# An antibody Fv against a Bacillota PqqD family protein

An aspartate in a short, acidic loop marks this site on the target, a PqqD family protein from Bacillota. Every structure and outcome below is a prediction, and none rests on a binding measurement.

Target sequence: MTINRKDNIVCRKIHGSYFLIDISDNYSGDKCSLYEVNQTGMFIWNNIDGNKTIFDLSQLLKDAIIDDIDIEILHNDVSEFVSTLIQKNFLEV

Starting Fv, heavy (HC) and light (LC) variable domains: VH: EVQLQQSGAELVKPGASVKLSCTSSGFSPTKYSAQWVKQRPEEGLEWIGRINLVIDLLKYDPKFQGKATITVDTSSNTAYLQLNSLTSEDTALYYCTRKEKKDGKLSEYWGQGTLVTVSA VL: DIQMTQSPASLSASVGETVTITCRASGNIKKTLSWFQQKQGKSPQLLVYSASKLADGVPSRFSGSGSGTQYSLKINSLQPEDFGTYYCQHSSTYPRTFGGGTKLEIK

Computed backbone of the complex, before any changes:
């Protein structure tokens, strides 16, 4: 299963923290949806391009970390993060 | 050949700052990740922090927050550790380390260490 | 923060003996544990990563094991070059704390 980012979701760095922001909220009233992501979440988000599976993203993260970490741990973490993005309606499935 | 070459020993006064360097050769230029480790005389190892430019990560042990600053100059493959407001407790040997993945195996390389002596 | 408790703090043994050094983590580190050897006057060298994987060039008399919060480094048939101090370090989360070290001395 491949996933893609929705066009109306932008990533911004505000006071040293990263946020994913739905810039189409003009239609849904005045409440802005902000989702704070850590550096790992920002890396995953930036690598979602419509051509990668959760396993592909997990392998990219493992390679980028250059560290002693189990791919299964990363795969679980990436899956959880992607599920949250789907729940927040930030991804096209 | 993979090498980490650290700057020479420093003798400094309390309250001063010092900036240590660690120059890499033989590593991939596009995947920069480095760590710094402190070892006081006759004591164990303390992890200071890590920088990873691929994932825009910079983390410190809380004990070194405000004390240490890690930076990297990718054009020269050099990591830096700046130590501020030096006290006698900062007298230690400081190592830089980098990891590399080769043939599916993880390797970890350590510099020779830089001795910082803080003396009145 | 995860604390690493390493034991024993020091150990005397004869060449040819088998020794075991242990590390206990204050939380589950999911086998993200490394062992280092530091000979006097030298930089640390990686021996074991992922709890049980030997680093390149490390003799097979070294072996690591463990899971969860309990980890061990075993050295079979000690050799003269095995003297020094051994450290564990976890990498499951930040900070990546080291154990307090085990000084291995010849009896």
């Amino acid at each position: 299963m491949t996933i893609n980012r929705k066009d109306n979701i932008v990533c911004r760095k505000i006071h040293g923290s990263y946020f994913l922001i739905d810039i189409s909220d003009n239609y849904s009233g005045d409440k802005c949806s902000l989702y704070e992501v850590n550096q790992t979440g920002m890396f995953i988000w930036n690598n979602i391009d419509g051509n990668k599976t959760i396993f592909d993203l997990s392998q990219l993260l493992k390679d980028a970390i250059i560290d002693d970490i189990d791919i299964e741990i990363l795969h679980n973490d990436v899956s959880e993060f992607v599920s949250t993005l789907i729940q927040k309606n930030f991804l096209e499935v | 050949e993979v090498q980490l070459q650290q700057s020479g020993a420093e003798l400094v006064k309390p309250g001063a700052s010092v900036k240590l360097s660690c120059t890499s050769s033989g590593f991939s230029p596009t995947k920069y990740s480095a760590q710094w480790v402190k070892q006081r005389p006759e004591e164990g190892l303390e992890w200071i922090g890590r920088i990873n430019l691929v994932i825009d990560l910079l983390k410190y042990d809380p004990k070194f927050q405000g004390k240490a600053t890690i930076t990297v100059d990718t054009s020269s493959n050099t990591a830096y550790l700046q130590l501020n407001s030096l006290t006698s407790e900062d007298t230690a040997l400081y190592y830089c380390t980098r990891k590399e993945k080769k043939d599916g195996k993880l390797s970890e390389y350590w510099g020779q260490g830089t001795l910082v002596t803080v003396s009145a | 923060d995860i604390q690493m408790t390493q034991s024993p703090a020091s150990l005397s043994a004869s060449v040819g003996e088998t020794v075991t050094i242990t590390c206990r983590a204050s939380g589950n580190i999911k086998k993200t544990l490394s062992w280092f050897q530091q000979k006097q006057g030298k930089s640390p060298q990686l021996l074991v990563y992922s709890a049980s994987k030997l680093a390149d060039g490390v003799p097979s008399r070294f072996s690591g094991s463990g899971s969860g919060t309990q980890y061990s480094l075993k050295i079979n048939s000690l050799q003269p070059e095995d003297f020094g101090t051994y450290y564990c370090q976890h990498s499951s989360t930040y900070p990546r704390t080291f154990g307090g070290g085990t000084k291995l001395e010849i009896k």

Numbering is sequential along each chain. Binder residues carry HC or LC, and unprefixed residues belong to the target. The aspartate is D67, which initially forms salt bridges with HC K99 and LC R96. Each design mutates the baseline, the best design so far.

## The acidic loop and the helix before it

With HC N52F and LC K30Y, predicted binding comes out weaker than for the baseline. HC N52 normally hydrogen bonds to the backbone of A64 and I65, while LC K30 rests against I73. Phenylalanine cannot make those bonds, a plausible cost, but the variant has no reliable pose to confirm it.

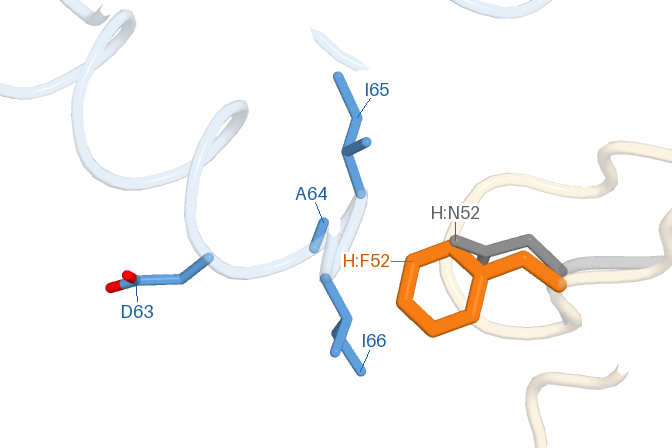
HC N52F laid onto the earlier design's pose near target D63, A64, I65 and I66, with the old side chain gray, the new one orange and target residues blue. The close-ups each come from a single predicted structure, whose polar contacts are dashed; the text follows the consensus of the predictions, so the two can differ.

The complex with the HC R50E and HC N52H variant is predicted to be looser than the baseline. Both original residues hydrogen bond to the I65 backbone. No dependable pose emerges, though glutamate cannot donate as arginine does and would bring negative charge near D67.

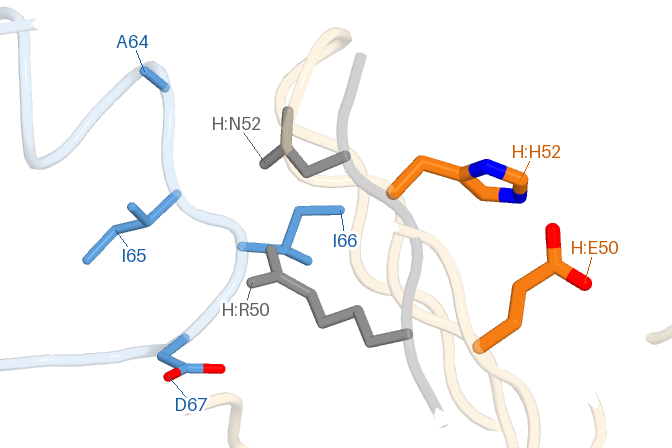
HC N52H and HC R50E with target A64, I65, I66 and D67.

Next come HC K101R and LC Y49H, which leave predicted binding about the same. HC K101 sits near the like-charged K62, whereas the arginine bonds to the D67 backbone. The histidine only grazes D68, where tyrosine packed, and LC S50 loses a hydrogen bond to D68. Gains and losses may cancel, and the baseline stays.

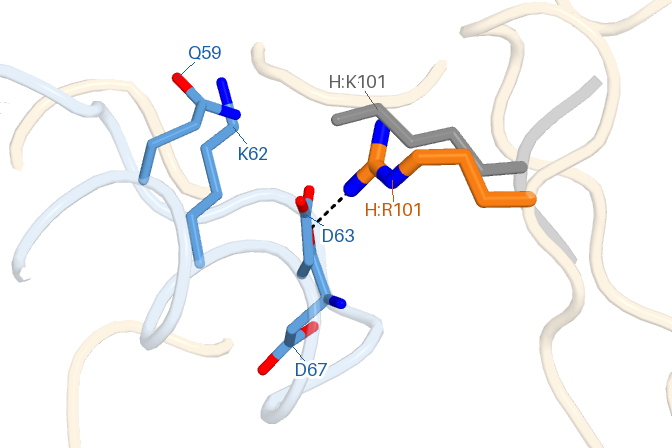
HC K101R with target Q59, K62, D63 and D67.

The modelled interaction of the HC N52L and LC S91G variant suffers. Neither new side chain can replace the old hydrogen bonds, from HC N52 to the A64 and I65 backbone and from LC S91 to the D68 backbone. The pose is uncertain, so either loss could be responsible.

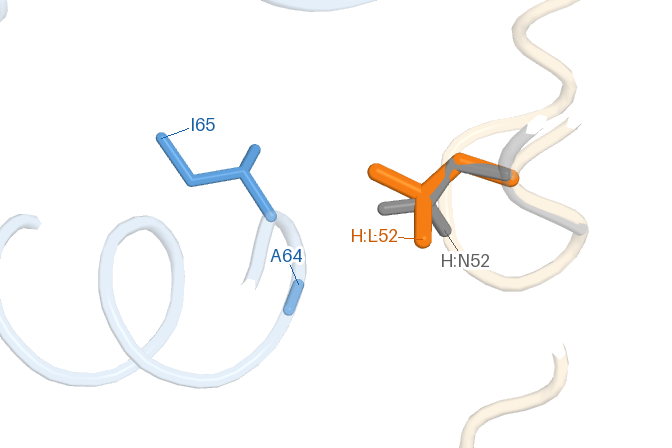
HC N52L with target A64 and I65.

With HC L58Y and HC L106D installed, the Fv is expected to be an inferior binder. HC L58 only brushes Q39, but HC L106 lies against D67 and D68. An aspartate there would probably be repelled, although the variant cannot be placed with confidence.

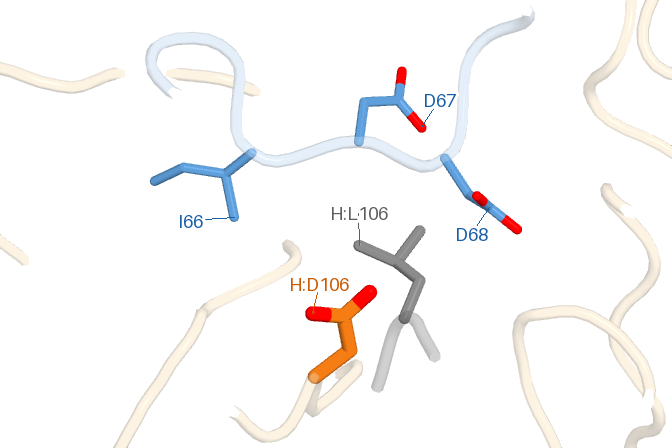
HC L106D with target I66, D67 and D68.

With HC R50Y and HC K99L, computed binding is weaker than the baseline's. The mutations remove the arginine that bonds to the I65 backbone and the lysine that pairs with D67. The resulting pose is unreliable, but losing positive charge beside an acidic loop is a likely cause.

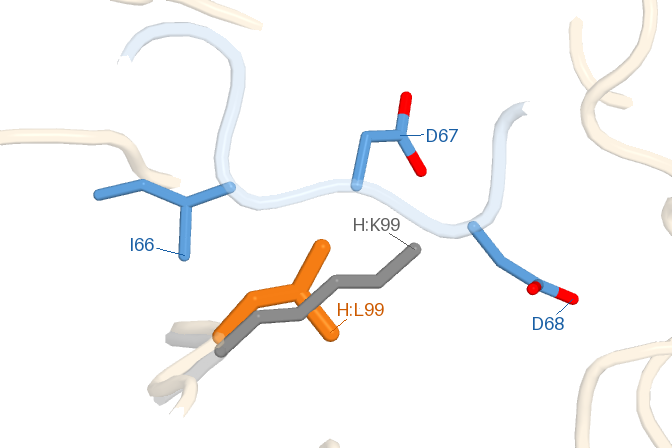
HC K99L with target I66, D67 and D68.

The HC V54P and HC K101R variant is predicted to bind more tightly than the baseline. Proline keeps valine's contact with A64 and may stiffen its loop. The arginine, still near the charge of K62, packs against that residue and bonds to the D67 backbone. HC R50 also gains a salt bridge with D67. HC K101R made no net difference alongside LC Y49H, so its own share is unclear. Both mutations enter the baseline.

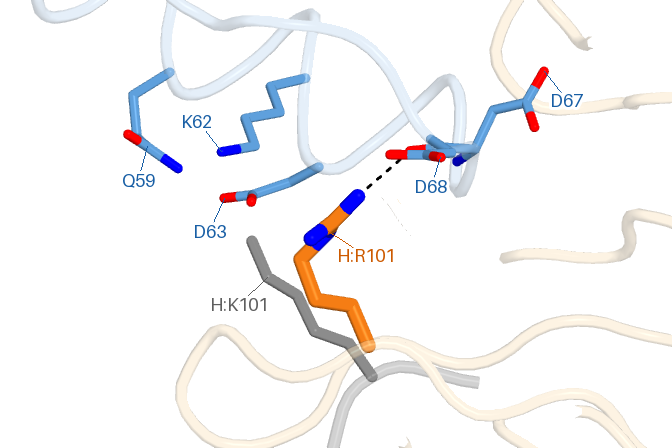
HC K101R with target Q59, K62, D63, D67 and D68.

## LC CDR3 and the N38–T40 patch

LC S92D and LC P95S together help predicted binding. Neither original residue has a steady target contact. Afterward, the aspartate just skims D67 and I69, and the serine still has none. Their neighbors gain instead: LC T93 meets I65, and LC Y94 bonds to N38 and lies against Q39. The pair may let the loop settle differently, and both are carried forward.

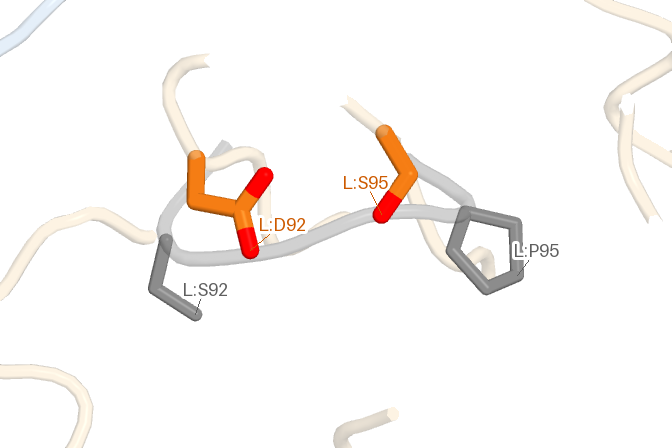
LC S92D and LC P95S, with no target residue close enough to be drawn.

The predicted interaction of the LC Y94M and LC R96H variant suffers badly. LC Y94 packs against N38 and Q39, and hydrogen bonds to N38 and the backbone of Q39 and T40. LC R96 pairs with D67. Methionine lacks the ring and hydroxyl, and histidine is mostly uncharged, so both anchors are probably lost. No trustworthy pose is found.

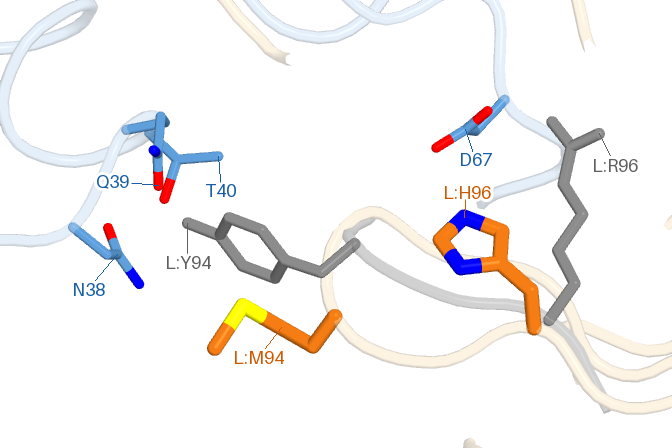
LC Y94M and LC R96H with target N38, Q39, T40 and D67.

## The CDR2 loops and their partners

Carrying HC R50L and LC S50H, the Fv is modelled as an inferior binder. Histidine retains the serine's hydrogen bonds to D68 and adds packing there. Leucine, however, has no steady contact, giving up the arginine's bond to the I65 backbone and its salt bridge with D67. That makes HC R50L the likelier cause.

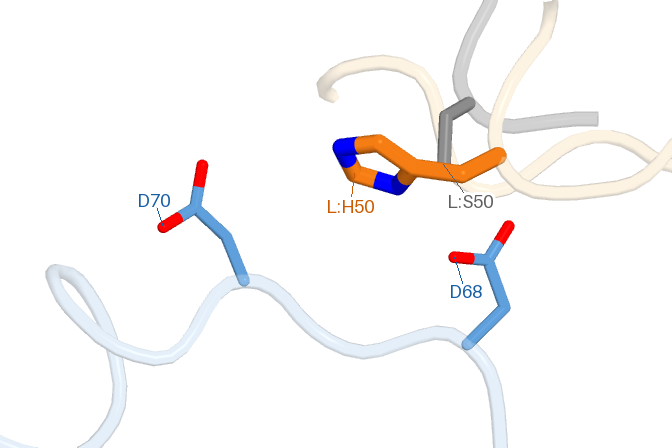
LC S50H with target D68 and D70.

With HC D56N and LC Y94R, predicted binding comes out far weaker than for the baseline. HC D56 forms a salt bridge with K13 and a hydrogen bond with Y18, and neutral asparagine cannot keep the charge pairing. Arginine is unlikely to reproduce the tyrosine's fit along N38–T40. Without a credible pose, the effects cannot be separated.

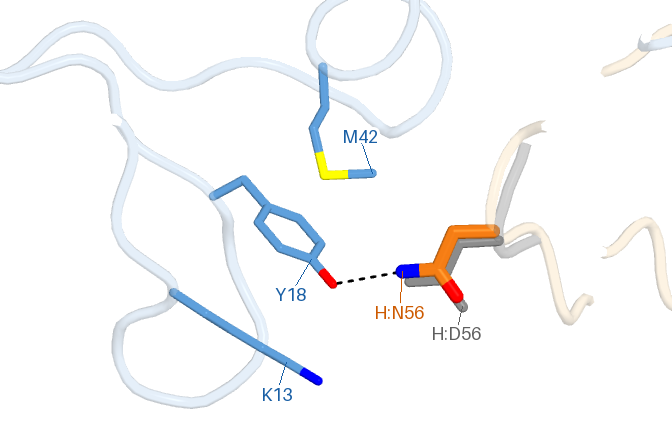
HC D56N with target K13, Y18 and M42.

## The CDR1 loops and the target's isoleucines

The complex with the LC K30R and LC T93I variant is computed to be tighter than the baseline. Where lysine hardly reaches I73, arginine lies against it and forms a salt bridge with D77. Isoleucine keeps threonine's contacts with T40 and I65 and adds I69, suiting this largely nonpolar patch. Either may contribute, and both join the baseline.

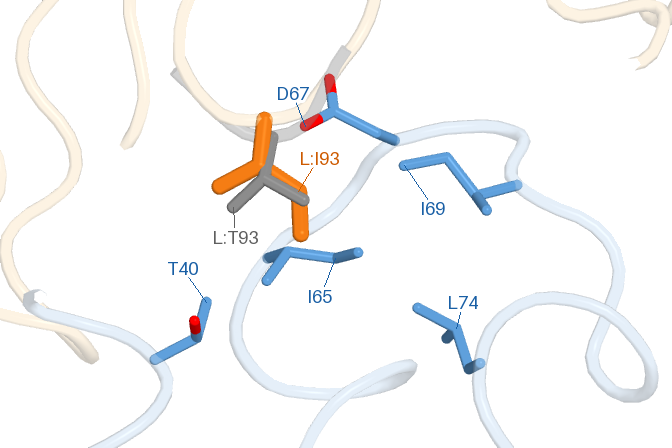
LC T93I with target T40, I65, D67, I69 and L74.

Turning to HC P29T and HC S33D, the pair improves predicted binding. HC position 29 has no steady target contact before or after. The aspartate sits against I66, which serine only brushed along with I65, while HC N52 loses its bond to the I65 backbone. These contacts do not readily explain the gain. Both mutations are kept.

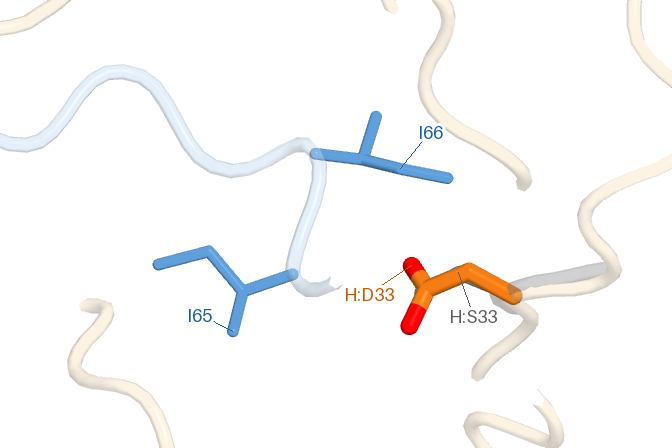
HC S33D with target I65 and I66.

## Between Q39 and I65

For the HC R50L and LC Y94L variant, the modelled interaction suffers severely. Leucine at HC position 50 again loses hold of I65 and D67. Leucine at LC position 94 touches only N38, without the tyrosine's hydrogen bonds or its packing against Q39 and T40. The drop exceeds that of the earlier HC R50L design, suggesting that the tyrosine matters too, though the baselines differ.

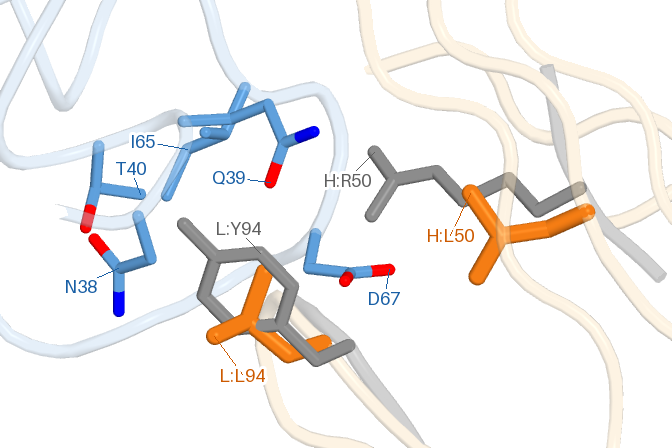
LC Y94L and HC R50L with target N38, Q39, T40, I65 and D67.

With HC R50Y and HC I55Y in place, the Fv is predicted to be a far inferior binder. HC Y50 keeps none of the arginine's contacts. HC I55 nestles against Q39, F43 and I65, whereas tyrosine meets F43 and A64. HC P54 loses A64, and HC D56 loses K13 and Y18. The bulkier rings may displace the loop, and new contacts elsewhere do not appear to compensate.

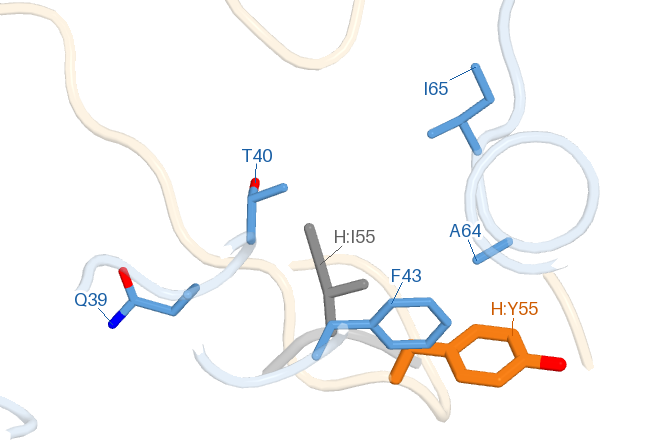
HC I55Y with target Q39, T40, F43, A64 and I65.

## The complete interface

The best design carries HC P29T, HC S33D, HC V54P, HC K101R, LC K30R, LC S92D, LC T93I and LC P95S. It is predicted to bind far better than the starting Fv, with a confidently modelled interface.

Final sequence: VH: EVQLQQSGAELVKPGASVKLSCTSSGFSTTKYDAQWVKQRPEEGLEWIGRINLPIDLLKYDPKFQGKATITVDTSSNTAYLQLNSLTSEDTALYYCTRKERKDGKLSEYWGQGTLVTVSA VL: DIQMTQSPASLSASVGETVTITCRASGNIRKTLSWFQQKQGKSPQLLVYSASKLADGVPSRFSGSGSGTQYSLKINSLQPEDFGTYYCQHSDIYSRTFGGGTKLEIK

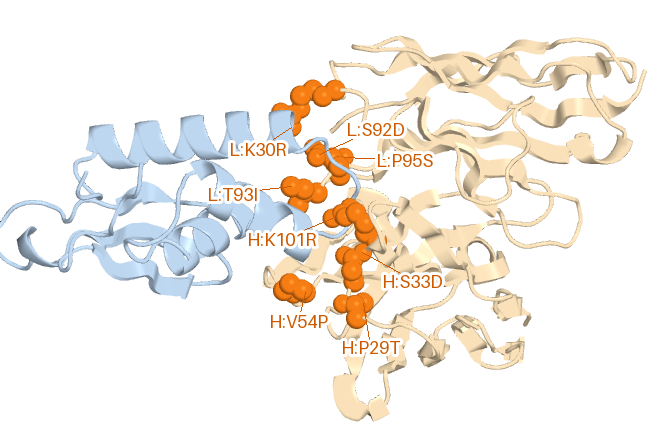
The whole final complex, with the target pale blue, the binder pale orange and side chains that differ from the start as orange spheres.

## What the target wants

Because mutations come in pairs, individual preferences are inferred. The predictions favor positive charge around D67, supplied by HC R50, HC K99 and LC R96, while LC Y49, LC S50 and LC K53 engage D68. Exposed backbone from K62 to D67 suits hydrogen bond donors such as HC N52 and HC R101.

The N38–T40 patch favors tyrosine at LC position 94, which both packs and hydrogen bonds. Branched nonpolar side chains fit around I65, as HC I55 and LC I93 do. At the edges, complementary charges pair HC D56 with K13 and LC R30 with D77.

The predictions argue against removing the basic residues around D67, replacing HC N52 or LC Y94, putting an acid at HC position 50 or 106, and crowding HC CDR2 with aromatic rings.